Reading a nanobody interface on a DUF5050 protein

A tryptophan in a loop is the landmark of this site on the DUF5050 domain-containing protein from a Dehalococcoidia bacterium. The binder is a nanobody of 124 residues. All structures and outcomes here come from computer prediction, and real binding may differ.

Target sequence: MNADGTGVVNLTNHPETDFFPSWSADSKKLAFVSQRDGNREIYVMNADGSKQTRLTNNDSSDEWPAWSSDGQHIAFTSRRDGNEEIYMMSPDGSNQTNLTNHPADDSYADWSPKSEGGNS

Starting binder: QVQLQESGGGLEQAGDSLRLSCAASGLTFDINLNGWFRQAPGKEREFVAYILSLFGLTYYTNSVKGRFTISRDNAKNTVYLQMNSLKPEDTAVYYCARREIDPKPPPYPLTDYWGQGTQVTVSS

This is the structural model for those sequences.
Amino acid sequence: MNADGTGVVNLTNHPETDFFPSWSADSKKLAFVSQRDGNREIYVMNADGSKQTRLTNNDSSDEWPAWSSDGQHIAFTSRRDGNEEIYMMSPDGSNQTNLTNHPADDSYADWSPKSEGGNS
Amino acid sequence: QVQLQESGGGLEQAGDSLRLSCAASGLTFDINLNGWFRQAPGKEREFVAYILSLFGLTYYTNSVKGRFTISRDNAKNTVYLQMNSLKPEDTAVYYCARREIDPKPPPYPLTDYWGQGTQVTVSS
């Protein structure tokens, strides 16, 4: 697959809207970005292009999916919090968790510029 | 236990370049963030840049975009910050940081580790 995402077009049948592919380490699943539902969200499909499933659903852009080496997690960027943050989720889309902006504990450093008023 | 050691700080003139290094040791999780923060005199420590371990995704604070580049060498467990076109406002103590993400017990506990800092001074 190509760095600009052109290889994923051959599998998804959505040539104008799908990009940023990331293969699972076992090569059985492909995570990718699609605009087919109006904004950029993370999808997953089988290696043969079947079972294209939407994993994220929000009003903001989700991009740059990346599989963990054991295939149990997908990291991605998201603008759902008003700025770009790194999230992680299970391959079925559950447990979406912000990794760059700590939840309520203000003793944690903020790894995202301009995201929140938390101090490091 | 993760341990971080910065090197490469020093005195530079405006417009010059400097490369910081951060060597890491200890156990690591598959998904982690490596980054740089800085603290100028009298100011709060601020985020500069990070790189995600798996895909190499990077992000920069606006004041350094286009001038600084974060990278890593996985064989050496070392993260770099290439600082080009330095400005006096880049003067600060620069801290290497690593965020370990434990993937097994949701909601994924996070642990931050910090280096001791290296001084970068940019004169006009």

Residues are numbered sequentially along each chain, without an antibody numbering scheme. In the starting model, target W111 meets side chains from the binder's framework and all three of its binding loops, CDR1, CDR2 and CDR3. Each round makes one substitution in the running best, which at first is the starting binder.

1. What does D112I, in the binder's CDR3, do to affinity? Predicted affinity falls sharply. The aspartate only grazes target Y108, A109 and W111, yet with isoleucine the model cannot place the binder reliably. Such light contacts do not explain the loss, though the aspartate may help shape its own loop.

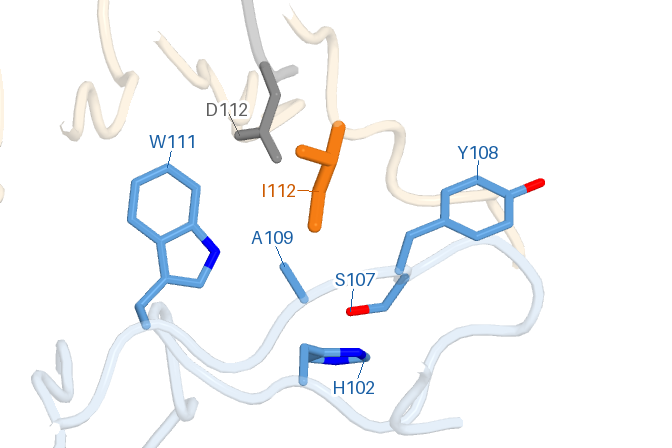
D112I near target Y108, A109 and W111, with the old side chain gray, the new one orange and target residues blue. Dashes in these pictures mark polar contacts in a single prediction; a bond that most other predictions lack is treated as absent in the text.

2. Does F55Y, in CDR2, make the binder stick better? No, predicted binding stays roughly where it was. Phenylalanine rests against target W64 and A66. Tyrosine keeps both and adds contact with target P65, including a hydrogen bond to its backbone, while binder L54 loses target S68. Either ring seems to serve here.

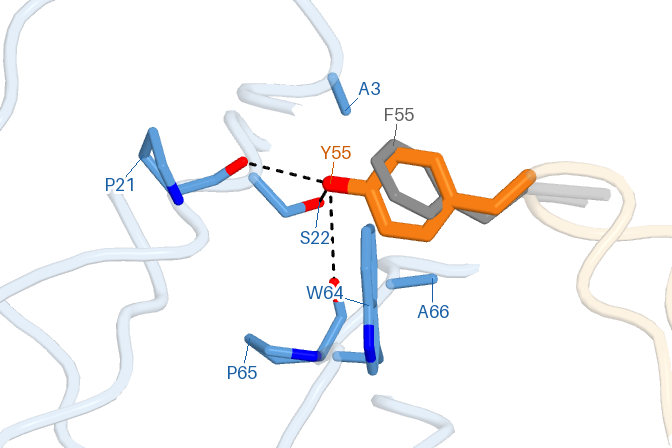
F55Y beside target W64, P65 and A66.

3. How does Y50H, also in CDR2, fare against the running best? It fares about equally in the prediction. Histidine keeps the tyrosine's contacts with target I86, T100 and W111 and adds a hydrogen bond to the W111 backbone. Binder R99, however, loses its bond to the backbone of target A109, so gain and loss may cancel.

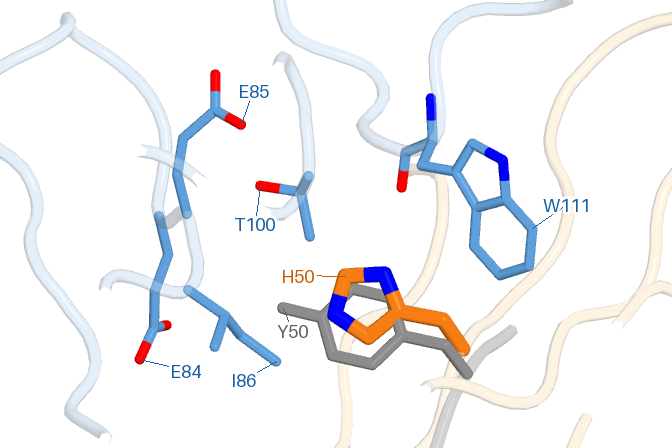
Y50H among target I86, T100 and W111.

4. What is the effect of L110Q, in CDR3? Predicted affinity increases, and the substitution is carried forward. Leucine lies against target H102, whereas glutamine hydrogen-bonds to the backbone of target N98, so an amide may suit this polar loop better. Other contacts move too: binder L52 reaches target L99, and binder F55 reaches target S68 and H73. Binder D30, L57 and Y59 each give up a contact. The benefit may owe something to this resettling as well as to the new bond.

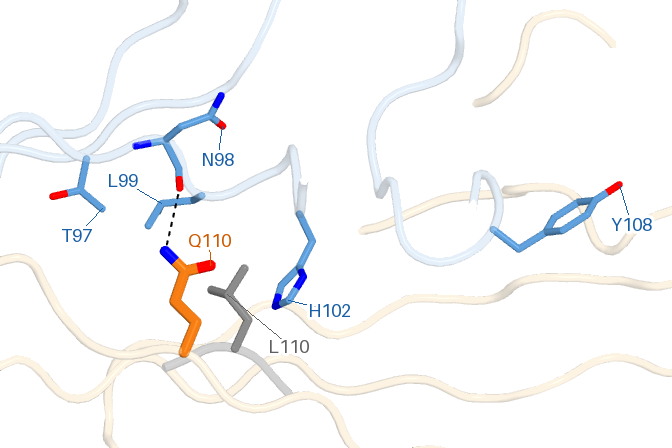
L110Q near target N98, L99 and H102.

5. Does L33G, in CDR1, tighten the binder's hold? No, it makes predicted binding much worse. Leucine sits against target W111, and with glycine no dependable arrangement of the complex emerges. Removing the side chain probably leaves a gap beside the tryptophan, and may also loosen the binder's loop.

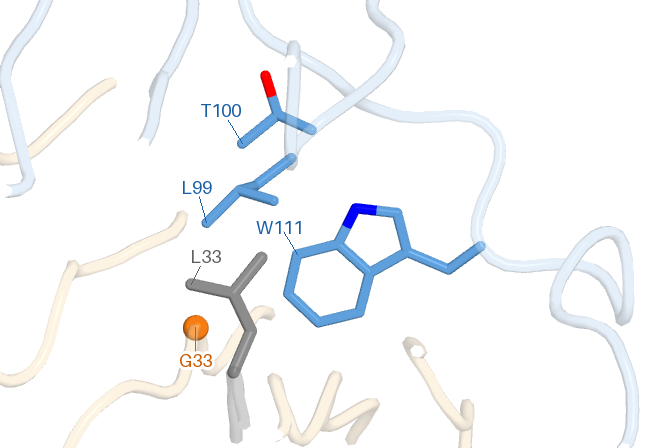
L33G near target L99, T100 and W111.

6. How does Y50R compare with the running best? The prediction puts them about level. Arginine keeps target T100 but gives up the ring's packing against I86 and W111. In exchange, it forms a salt bridge with target E85 and hydrogen bonds to the backbones of E84 and W111. Binder D30 and I31 gain contacts while L52 and F55 lose some. The new polar interactions appear to make up for the lost packing.

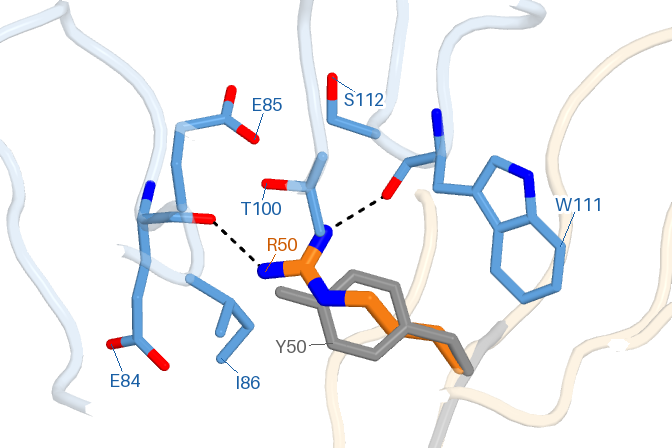
Y50R near target E84, E85, T100 and W111, with the old binder laid onto the new pose.

7. What happens to affinity with L54G, in CDR2? The model expects it to rise, and L54G joins L110Q in the running best. Leucine and glycine make the same backbone-to-backbone hydrogen bond with target S69, so the local contact does not explain the gain. Elsewhere, binder Y50 bonds to the target W111 backbone, binder F37 meets target D110, and binder Y59 meets target I86. Binder Y50 loses target T100, and binder P107 loses a bond to target T97. Glycine's small size and backbone freedom may let CDR2 settle more comfortably.

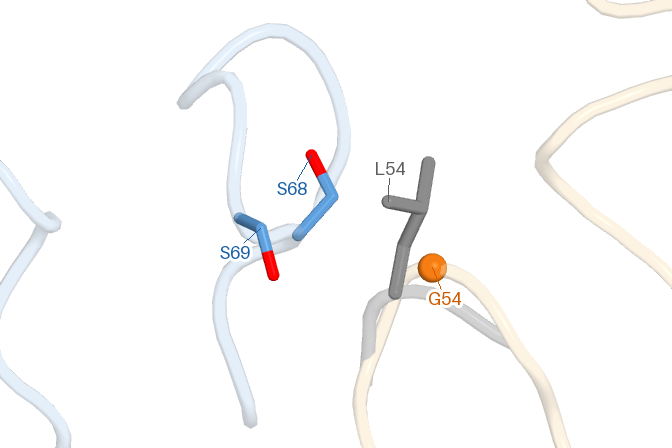
L54G beside target S68 and S69.

8. Does P106K, in CDR3, improve the grip? No, computed binding is essentially unchanged. Lysine touches target N95 just as proline does, and binder Q110 picks up contact with target L99. The added positive charge finds no partner, which may be why it brings no advantage.

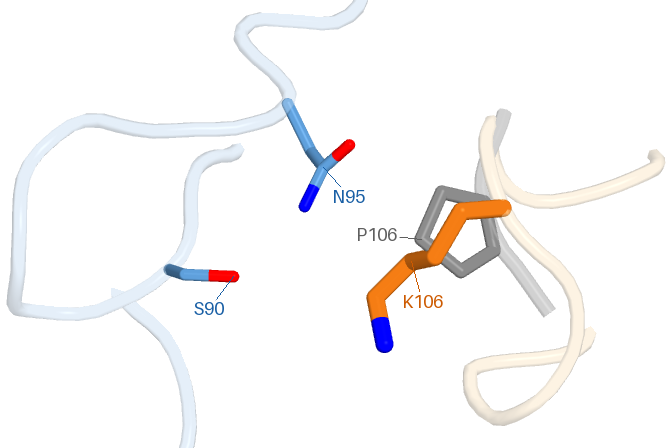
P106K near target S90 and N95.

9. How does the L57N variant, changed in CDR2, fare? It fares far worse in the model. Leucine contacts target A66, while asparagine leaves it for target I86. Binder P103 gains a backbone hydrogen bond to target H73, but that does not rescue the design. A polar amide is probably a poor replacement for leucine among these nonpolar neighbours.

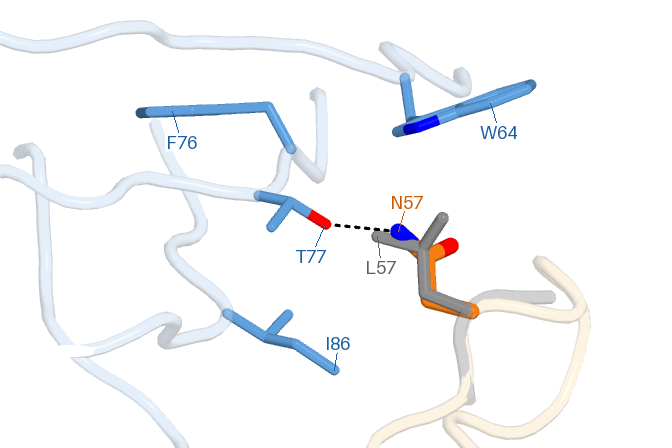
L57N near target W64, F76 and I86, with the old binder laid onto the new pose.

10. What does F55H do to affinity? Predicted affinity drops steeply. In the running best, binder F55 now nestles among target A66, W67, S68, H73, I74, A75 and M88, a much fuller setting than it has in the starting model. Histidine keeps only A66 of these and turns to target W64, touching it and bonding to its backbone. Despite some gains elsewhere, binder I31, Y50 and L52 each lose an interaction. The smaller, more polar ring seems unable to hold this largely hydrophobic pocket.

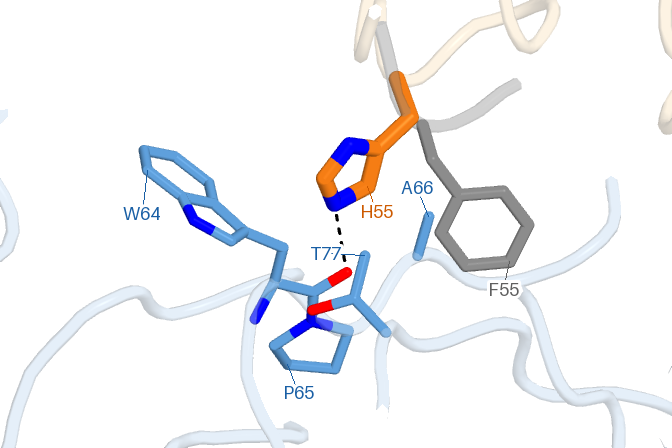
F55H near target W64, P65 and A66, with the old binder laid onto the new pose.

11. Does P106N help the binder stick? No, predicted binding stays about the same. Proline rests on target N95, and asparagine only brushes it. Together with the lysine result, this suggests that the interface depends little on this side chain.

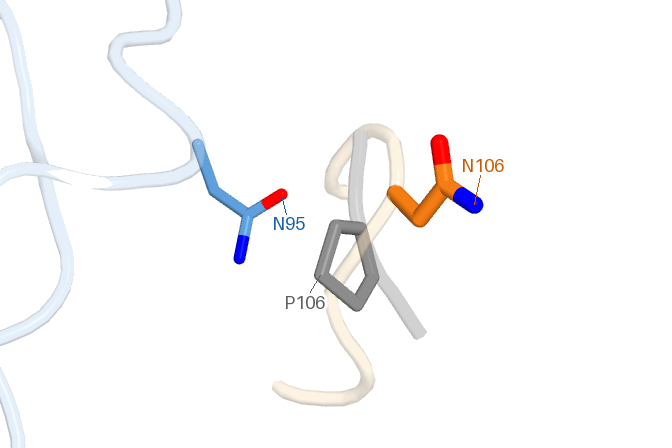
P106N beside target N95.

12. How does F55L measure up against the running best? It is predicted to fare much worse. Of the phenylalanine's whole pocket, leucine touches only target A66. Binder I31 also loses target H73, binder F37 loses target A109, and binder Y50 loses its bond to the target W111 backbone. Hydrophobicity alone appears insufficient. A large, flat ring fits all the results here, although tyrosine is tried only in the starting binder.

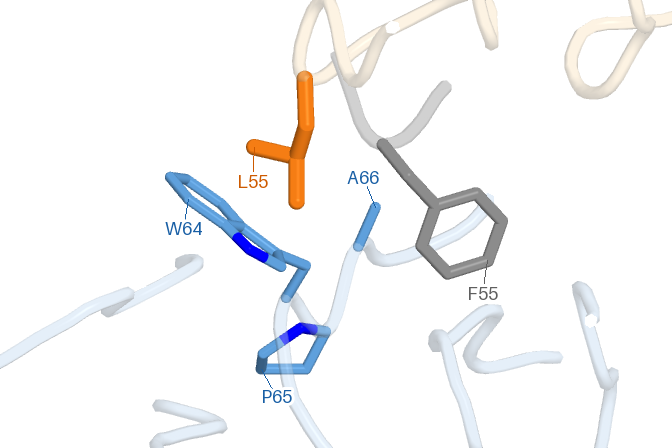
F55L near target W64, P65 and A66, with the old binder laid onto the new pose.

13. What is the effect of D112Y? Affinity is expected to decrease. In the running best the aspartate lies against target Y108, but tyrosine finds no lasting contact and the binder shifts position. Binder R99 and Q110 gain contacts, while binder F37 comes away from target A109 and D110, and binder Y50 loses its backbone partner at target W111. As with isoleucine, a bulkier, uncharged residue may disturb how CDR3 sits.

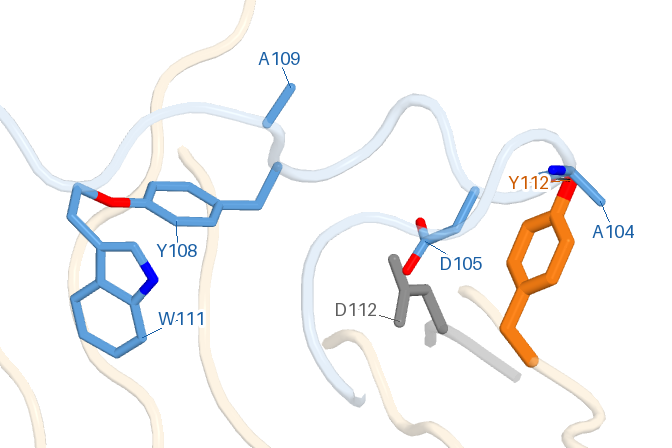
D112Y near target Y108, A109 and W111.

14. Does L33M strengthen binding? No, the prediction hardly moves. Methionine keeps the leucine's contact with target W111 and extends to target L99 and T100. Meanwhile, binder D112 comes near the similarly charged target D105, which may offset the extra packing. Set beside glycine, this suggests that the position needs nonpolar bulk but allows some choice of shape.

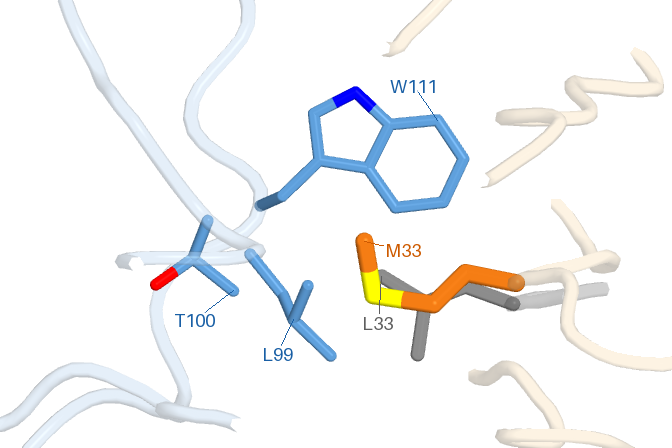
L33M near target L99, T100 and W111.

15. How does P103R, in CDR3, fare? It fares about equally in the model. Proline scarcely reaches target H73, whereas arginine lies against it, hydrogen-bonds to it and forms a salt bridge with target D70. Binder D30 also ends up near D70, where the like charges may repel. That, or the loss of proline's rigidity, could cancel the benefit.

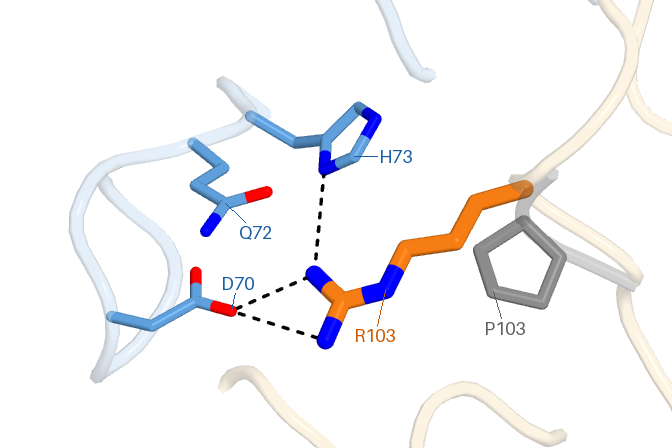
P103R near target D70, Q72 and H73.

16. What does T58D, in CDR2, do to affinity? It has no discernible effect on predicted affinity. Neither threonine nor aspartate holds a consistent contact with the target, so the new charge probably has little to act on.

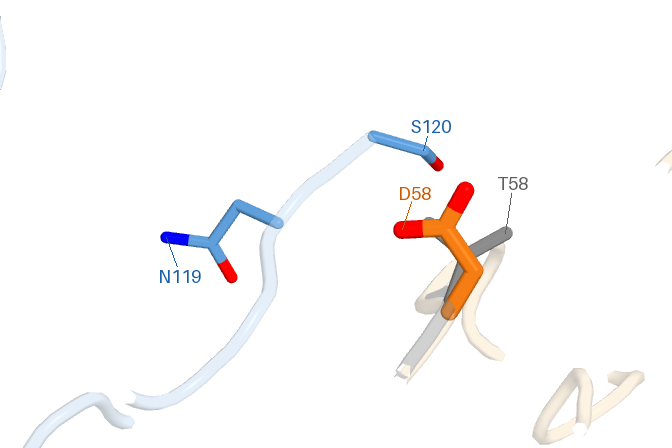
T58D with target N119 and S120.

17. Does Y50R make the binder stick better now that L54G is present? No, it makes predicted binding far worse. Tyrosine contacts target I86 and W111 and bonds to the W111 backbone. Arginine keeps both W111 interactions but trades I86 for T100, and this time forms no salt bridge with target E85. Binder F47 gains target W111 and S112, while binder L57 loses target A66. A charge without its partner may explain the contrast with round 6: a substitution tolerated in one design can be costly in a close relative.

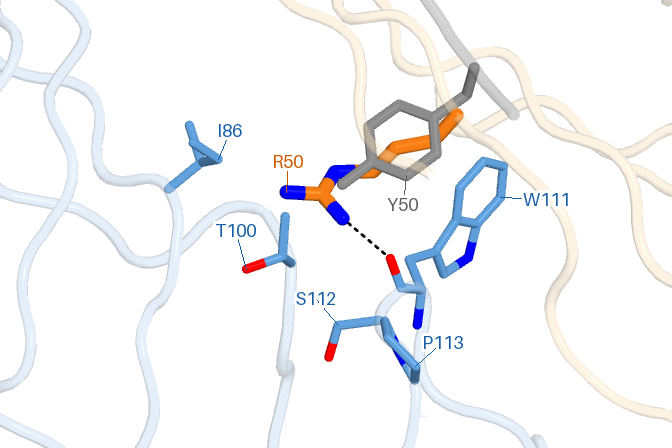
Y50R near target I86, T100 and W111.

The best design overall carries L110Q and L54G. It is predicted to bind far better than the starting binder, with moderate confidence in the modelled interface.

Final binder: QVQLQESGGGLEQAGDSLRLSCAASGLTFDINLNGWFRQAPGKEREFVAYILSGFGLTYYTNSVKGRFTISRDNAKNTVYLQMNSLKPEDTAVYYCARREIDPKPPPYPQTDYWGQGTQVTVSS

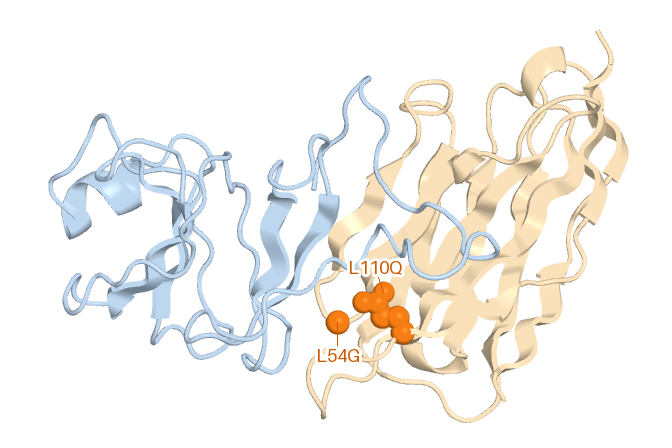
The whole final complex, with the target pale blue, the binder pale orange and the side chains that differ from the start as orange spheres.

What does this target want from a binder? The predictions favor a well-covered target W111, surrounded by binder L33, F37, Y50, A97 and R99. Binder position 33 needs a sizeable nonpolar side chain, such as leucine or methionine. Tyrosine is the safer choice at 50, since arginine is tolerated only in the design where it pairs with target E85. They also favor phenylalanine at binder position 55, filling the pocket that includes target W67, I74, A75 and M88, with leucine at 57 against target A66. Binder I31 and Y108 cover target H73 and M88, though neither is varied here.

Along the target's loops, the predictions favor glutamine at binder position 110, bonding to the N98 backbone, and glycine at 54, beside S69. Aspartate at binder position 112 is worth keeping despite its modest contact. Binder positions 58, 103 and 106 accept the substitutions tried, without predicted gain. The changes to avoid are glycine at 33, histidine or leucine at 55, asparagine at 57, isoleucine or tyrosine at 112, and an arginine with no acidic partner at 50.